Mutations in a minibinder against a thioredoxin-like protein

The binder covered a surface of helices and loops, with a little strand, on a thioredoxin-like fold domain-containing protein from a Flavobacteriales bacterium. This surface combined exposed tyrosines and isoleucines with several charged side chains. Binding was never measured; all structures and outcomes came from a structure prediction model.

Target sequence: MRKSILLFSILIVSFTSFSQGSKQNRVNWISLERAQEYSKKYDQNILLFFYKPNCEYCDKMKKETISDPEVVNLINSNFLPVKINGYTKDTIVFNDKIFGNQQPVKDGSNWRHDFYFEYARYKNGIITPTFVVFNPNLEKVTQFTGYQPKIQFLRGIKRFIK

Starting binder, 89 residues: MKSEKEQRFERGYRKARRLAELLYSYPEGRDDPEFAGLSREERIEEYAGILPYLMFDGSPEDLEGFANSFSPETAEALKALAEKLLAEQ

The binder's third helix lay against target Tyr57, Ile127 and Tyr147, its fourth met the target loop from Tyr122 to Ile126, and its first reached Tyr57, Lys60 and Tyr147. Each round mutated the best design so far, called the parent. All mutations were in the binder.

Round 1. Phe9Glu replaced a first-helix ring that rested against target Tyr57, Lys60 and Tyr147. The variant was predicted to bind far worse and was dropped. Glu9 lost that packing and sat near target Glu56, so repulsion between like charges probably added to the cost.

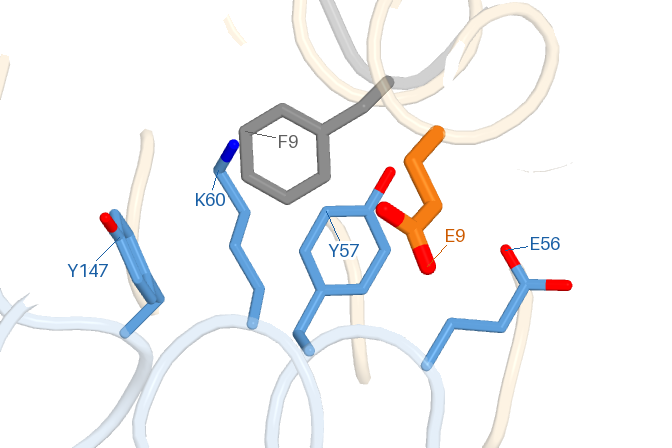
Phe9Glu (old side chain gray, new orange) with target Glu56, Tyr57, Lys60 and Tyr147 (blue). Only one of the repeated predictions is pictured each time, with dashes for its possible hydrogen bonds; the discussion ignores those that don't recur across predictions.

Round 2. Ile50Met changed a third-helix residue that touched target Tyr122 and Thr145. It gave a predicted gain and became the parent. Met50 kept both contacts and added target Ile127, suggesting that a longer, flexible nonpolar chain filled the site better. Binder Ser59 also gained a hydrogen bond to target Arg112.

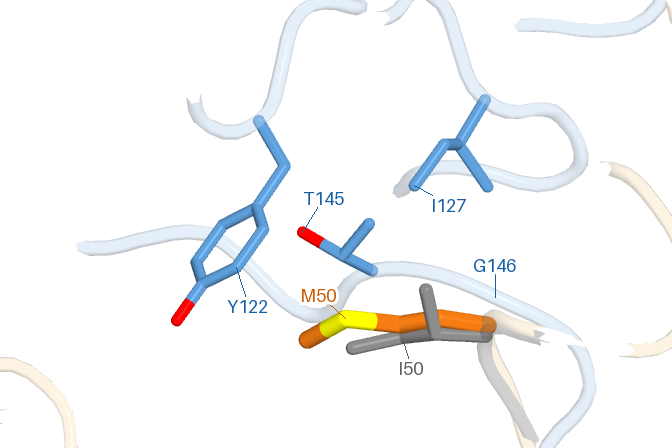
Ile50Met with target Tyr122, Ile127, Thr145 and Gly146.

Round 3. Phe70Gln altered a loop residue lying against target Lys123. It was computed to be strongly unfavorable and was discarded. Gln70 made no lasting contact, probably because its amide could not cover the lysine's hydrocarbon stem as the ring had.

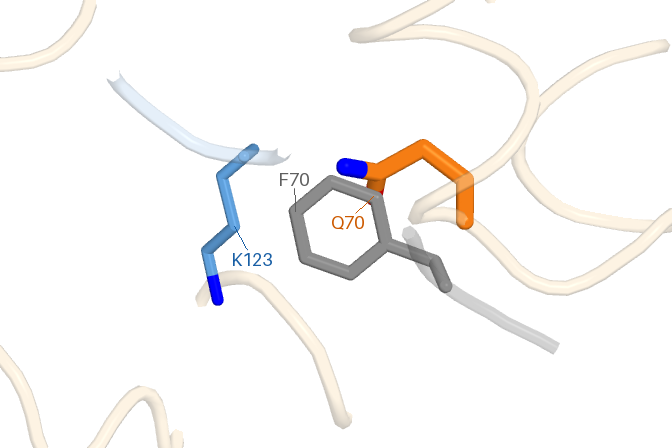
Phe70Gln with target Lys123.

Round 4. Asp62Tyr replaced a fourth-helix acid that formed a salt bridge with target Arg112, touched Ile126 and hydrogen-bonded to its backbone. By the model, the variant was far less likely to bind, and Asp62 stayed. No reliable pose emerged; lost charge, added bulk or both could have been responsible.

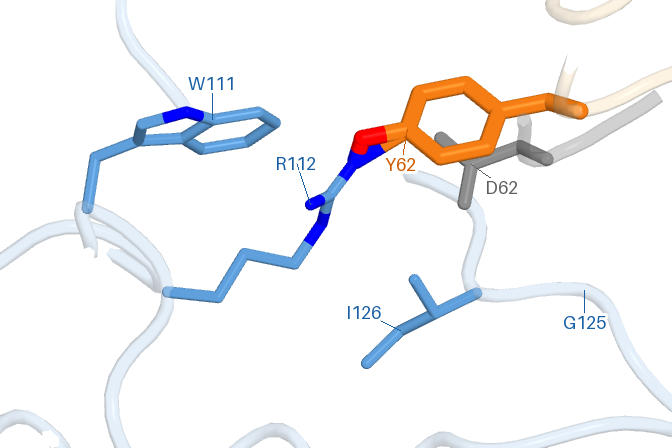
Asp62Tyr with target Trp111, Arg112, Gly125 and Ile126.

Round 5. Pro52His changed a third-helix residue that rested on target Tyr57. Predicted binding was about the same, and the parent was retained. His52 added hydrogen bonds to Tyr57, but binder Tyr13 and Gly49 lost contacts with target Tyr147, which may have offset them.

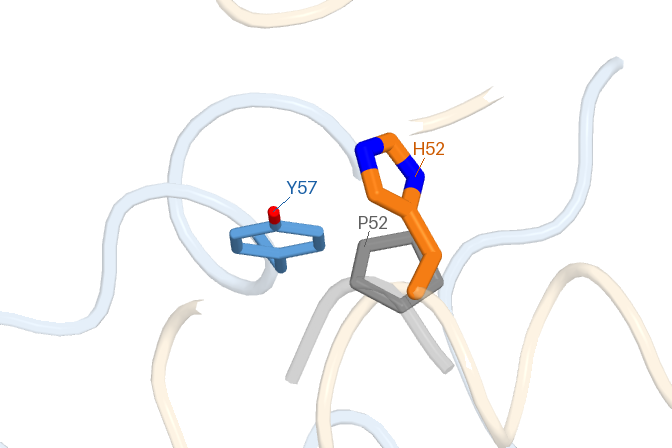
Pro52His with target Tyr57.

Round 6. Met50Thr + Asp62Ile + Ser69Gln altered the contacts with target Tyr122, Ile127 and Thr145 (Met50), Arg112 and Ile126 (Asp62), and Lys123 (Ser69). A large predicted loss ruled out the set. The model could not place this binder with confidence. Losing Asp62 was a plausible cause, although the mutations were not separated.

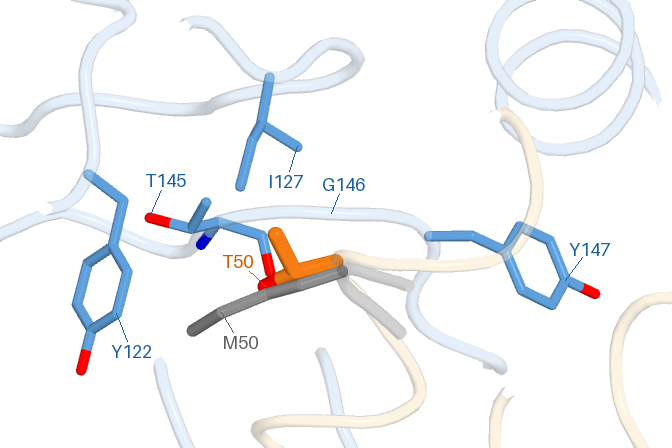
Met50Thr, overlaid on the parent's pose, with target Tyr122, Ile127, Thr145 and Tyr147.

Round 7. Tyr13Arg + Gly49Tyr + Asp62Trp changed the Arg112 partner and two residues at target Tyr147: first-helix Tyr13 touched it, and third-helix Gly49 made a backbone-to-backbone hydrogen bond with it. The combination was predicted to be very harmful and was rejected. Its pose was uncertain, and removal of the acid again offered a possible explanation.

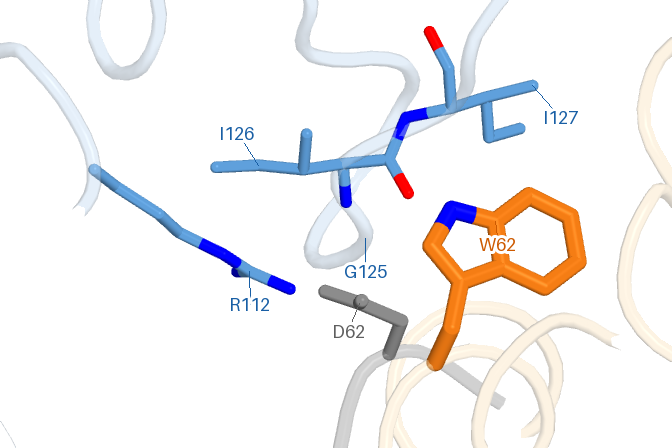
Asp62Trp, overlaid on the parent's pose, with target Arg112, Gly125, Ile126 and Ile127.

Round 8. Phe35Ile + Gly49Tyr changed a loop residue that grazed target Tyr122 and the glycine bonded to Tyr147. The pair was predicted to bind worse and was not kept. Tyr49 preserved the backbone bond and lay against Tyr147 and Pro149, while Ile35 made no persistent contact. Binder Phe9, Tyr13 and Glu45 each lost an interaction, possibly outweighing the new packing.

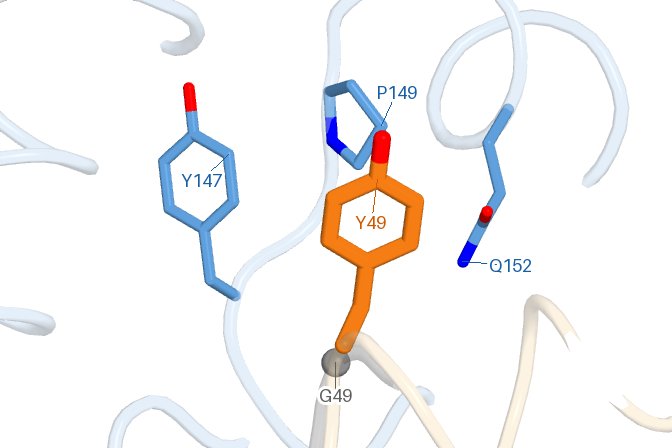
Gly49Tyr with target Tyr147, Pro149 and Gln152.

Round 9. Phe56Leu replaced a third-helix ring in marginal contact with target Tyr57. The result was a large predicted loss, so Phe56 remained. Leu56 touched Tyr57 just as lightly, and the contacts did not explain the outcome.

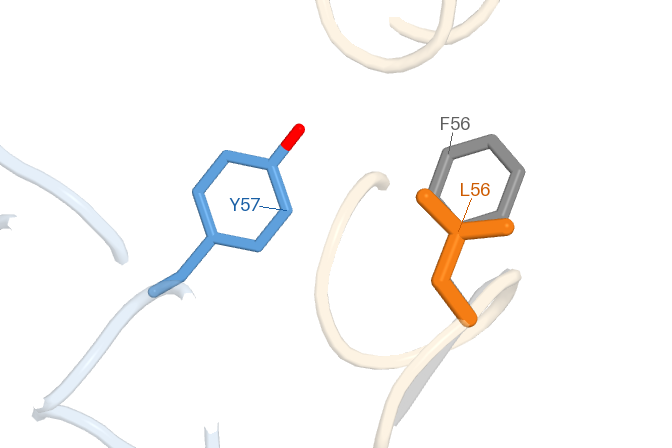
Phe56Leu with target Tyr57.

Round 10. Asp62Ala shortened the side chain that engaged target Arg112 and Ile126. This was computed to be highly unfavorable and was set aside. Ala62 had no stable contact, and binder Ser59 also lost its bond to Arg112. Since a small replacement fared badly, as tyrosine had, the carboxylate itself appeared to matter.

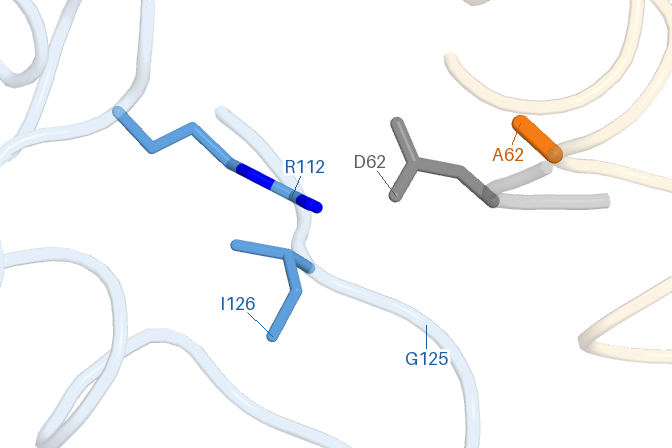
Asp62Ala with target Arg112, Gly125 and Ile126.

Round 11. Tyr53Gly removed a third-helix ring that contacted target Lys52, Cys55, Ile126, Ile127 and Thr128. The mutation was predicted to be harmless but offered no gain, so the parent stood. Gly53 only brushed Thr128. The contacts gave no reason for this tolerance, a caution against judging a residue's importance by its neighbors.

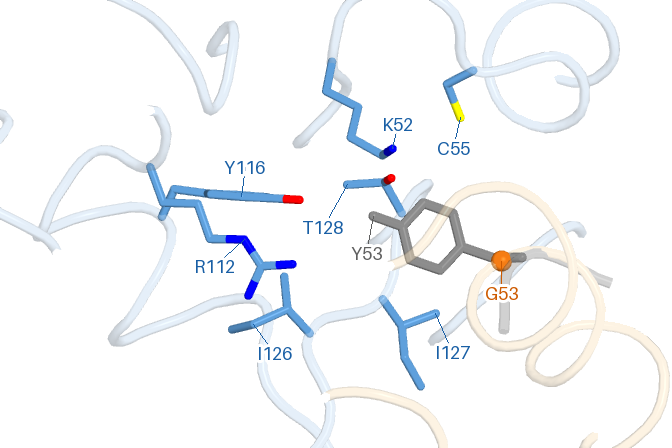
Tyr53Gly with target Lys52, Cys55, Ile126, Ile127 and Thr128.

Round 12. Glu46Asp + Asp62Ser + Phe66Ala altered a third-helix hydrogen bond to target Gln152, the Arg112 salt bridge, and a fourth-helix ring against Tyr122 and Lys123. The model rated the variant much less likely to bind, and it was dropped. No dependable pose was found. The result fitted a need for Asp62 and said little about the other two positions.

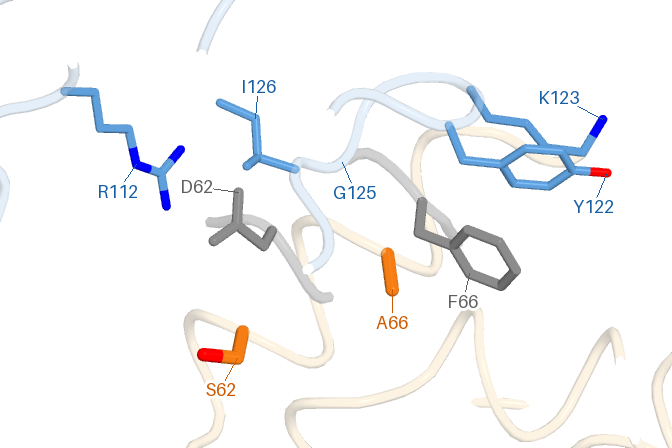
Asp62Ser + Phe66Ala, overlaid on the parent's pose, with target Arg112, Tyr122, Lys123 and Ile126.

Round 13. Gly49Leu + Pro52Met + Leu54Tyr enlarged three third-helix residues that met target Tyr147, Tyr57 and Ile127, respectively. Predicted binding was far worse, leaving the parent unchanged. The binder's placement was unresolved; the combined bulk may have kept the helix from seating.

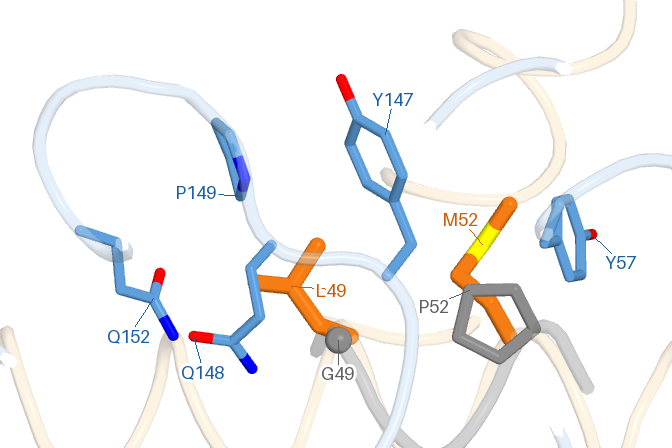
Gly49Leu + Pro52Met with target Tyr57, Tyr147, Pro149 and Gln152.

Round 14. Glu34Asp + Ser59Pro changed two loop residues, one skimming target Tyr122 and the other hydrogen-bonded to Arg112. The pair was predicted to be helpful and became the parent. Asp34 touched and hydrogen-bonded to Tyr122 and formed a salt bridge with Lys123. Pro59 rested on target Val105, and binder Glu61 engaged Lys106. A better-placed acid, a stiffer loop or both could have produced the gain.

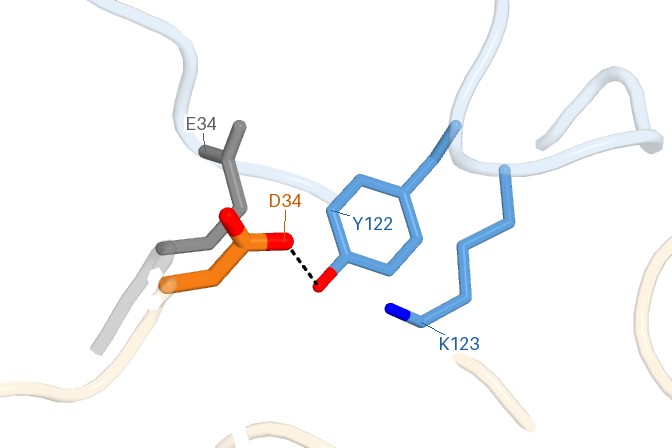
Glu34Asp with target Tyr122 and Lys123.

Round 15. Gly49Asn + Pro52Ala + Gly65Ala changed the residues at target Tyr147 and Tyr57, plus a fourth-helix glycine that lightly touched Asn124 and Gly125. The variant was predicted to bind better and was carried forward. Asn49 lay against Tyr147 and hydrogen-bonded to its backbone, Ala52 kept the Tyr57 contact, and Ala65 packed against Asn124. Alanine also suits helices better than glycine or proline, which may have helped, but no mutation was tested alone.

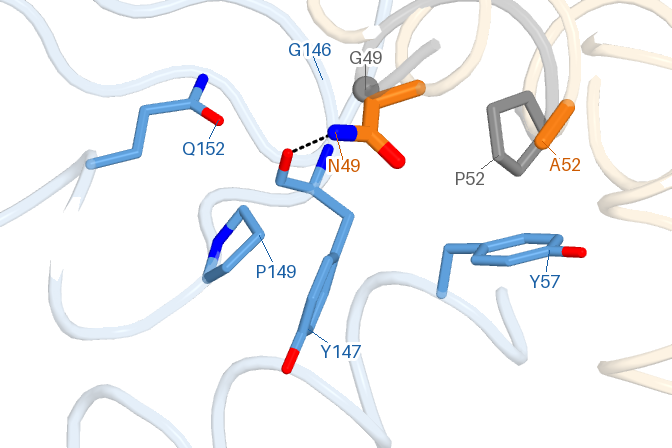
Gly49Asn + Pro52Ala with target Tyr57, Gly146, Tyr147 and Pro149.

Round 16. Phe9Glu + Met50Asn replaced nonpolar residues touching target Glu56, Tyr57 and Lys60 (Phe9) and Tyr122 and Thr145 (Met50). Together they were computed to be very unfavorable and were discarded. The binder took a different pose, with Glu9 against target Pro149 and Asn50 hydrogen-bonded to Thr145. These contacts apparently did not replace the lost nonpolar packing, and Phe9Glu had already been costly alone.

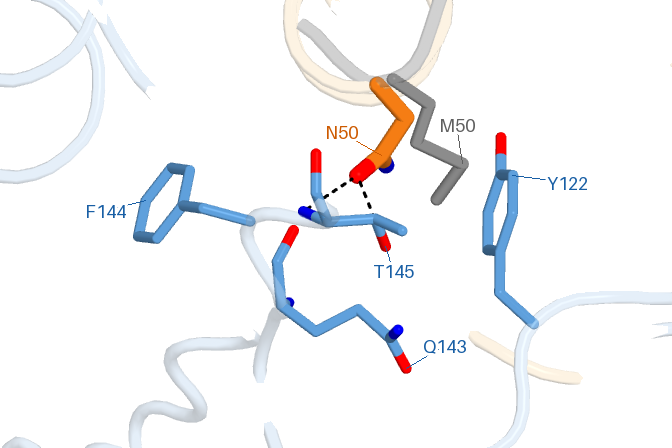
Met50Asn, with the parent overlaid on the variant's pose, beside target Tyr122, Gln143, Phe144 and Thr145.

Round 17. Tyr13Phe + Asn49Phe + Ala65Ser changed a slight contact with target Tyr57, the hydrogen bond to Tyr147 and the packing against Asn124. The set was computed to be neutral and was not adopted. Phe13 and Ser65 kept their predecessors' contacts, while Phe49 spread across Tyr57, Tyr147 and Pro149. This packing may have balanced the loss of backbone bonds to target Tyr147 and, from binder Asp62, to Ile126.

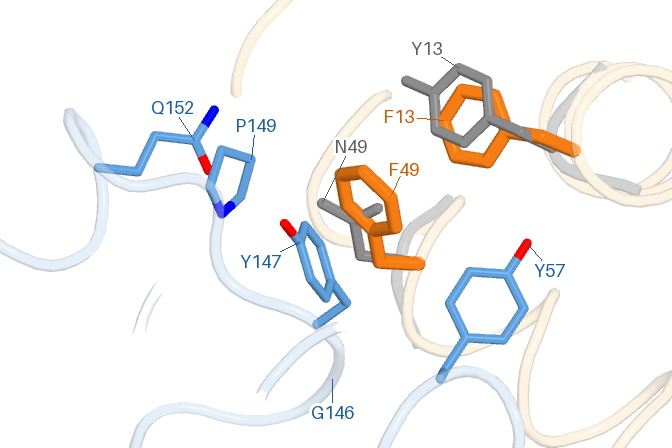
Tyr13Phe + Asn49Phe with target Tyr57, Gly146, Tyr147 and Pro149.

The best design came from round 15 and carried Glu34Asp + Gly49Asn + Ile50Met + Pro52Ala + Ser59Pro + Gly65Ala. It was predicted to bind far better than the starting binder, with a confidently modelled interface.

Final binder: MKSEKEQRFERGYRKARRLAELLYSYPEGRDDPDFAGLSREERIEEYANMLAYLMFDGPPEDLEAFANSFSPETAEALKALAEKLLAEQ

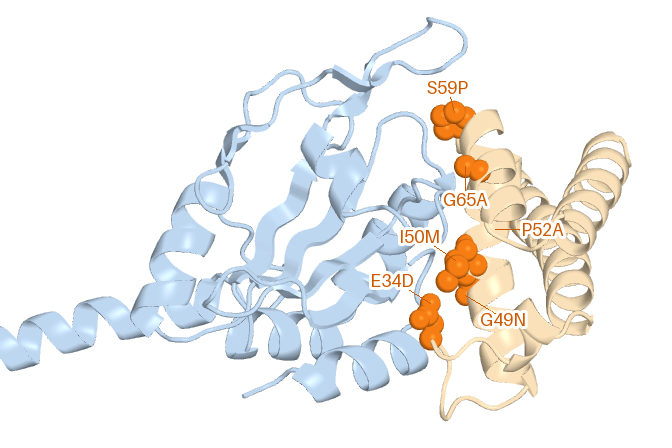
The final complex, with the target pale blue, the binder pale orange and side chains that differ from the start as orange spheres.

Against this target, the predictions favored aspartate at binder position 62, facing target Arg112 and the Ile126 backbone. They also favored phenylalanine at 9 against Tyr57 and Lys60, at 56 near Tyr57 and at 70 against Lys123, with methionine at 50 beside Tyr122 and Thr145. With support only from combined mutations, they favored a short acid at 34 for Tyr122 and Lys123, asparagine at 49 for the Tyr147 backbone, proline at 59 against Val105, and alanine at 52 and 65. Position 53 tolerated glycine, and the effect of a ring at 49 varied with context. The predictions disfavored removing the acid at 62, placing an acid at 9 near target Glu56, giving up the rings at 56 or 70, and enlarging 49, 52 and 54 together.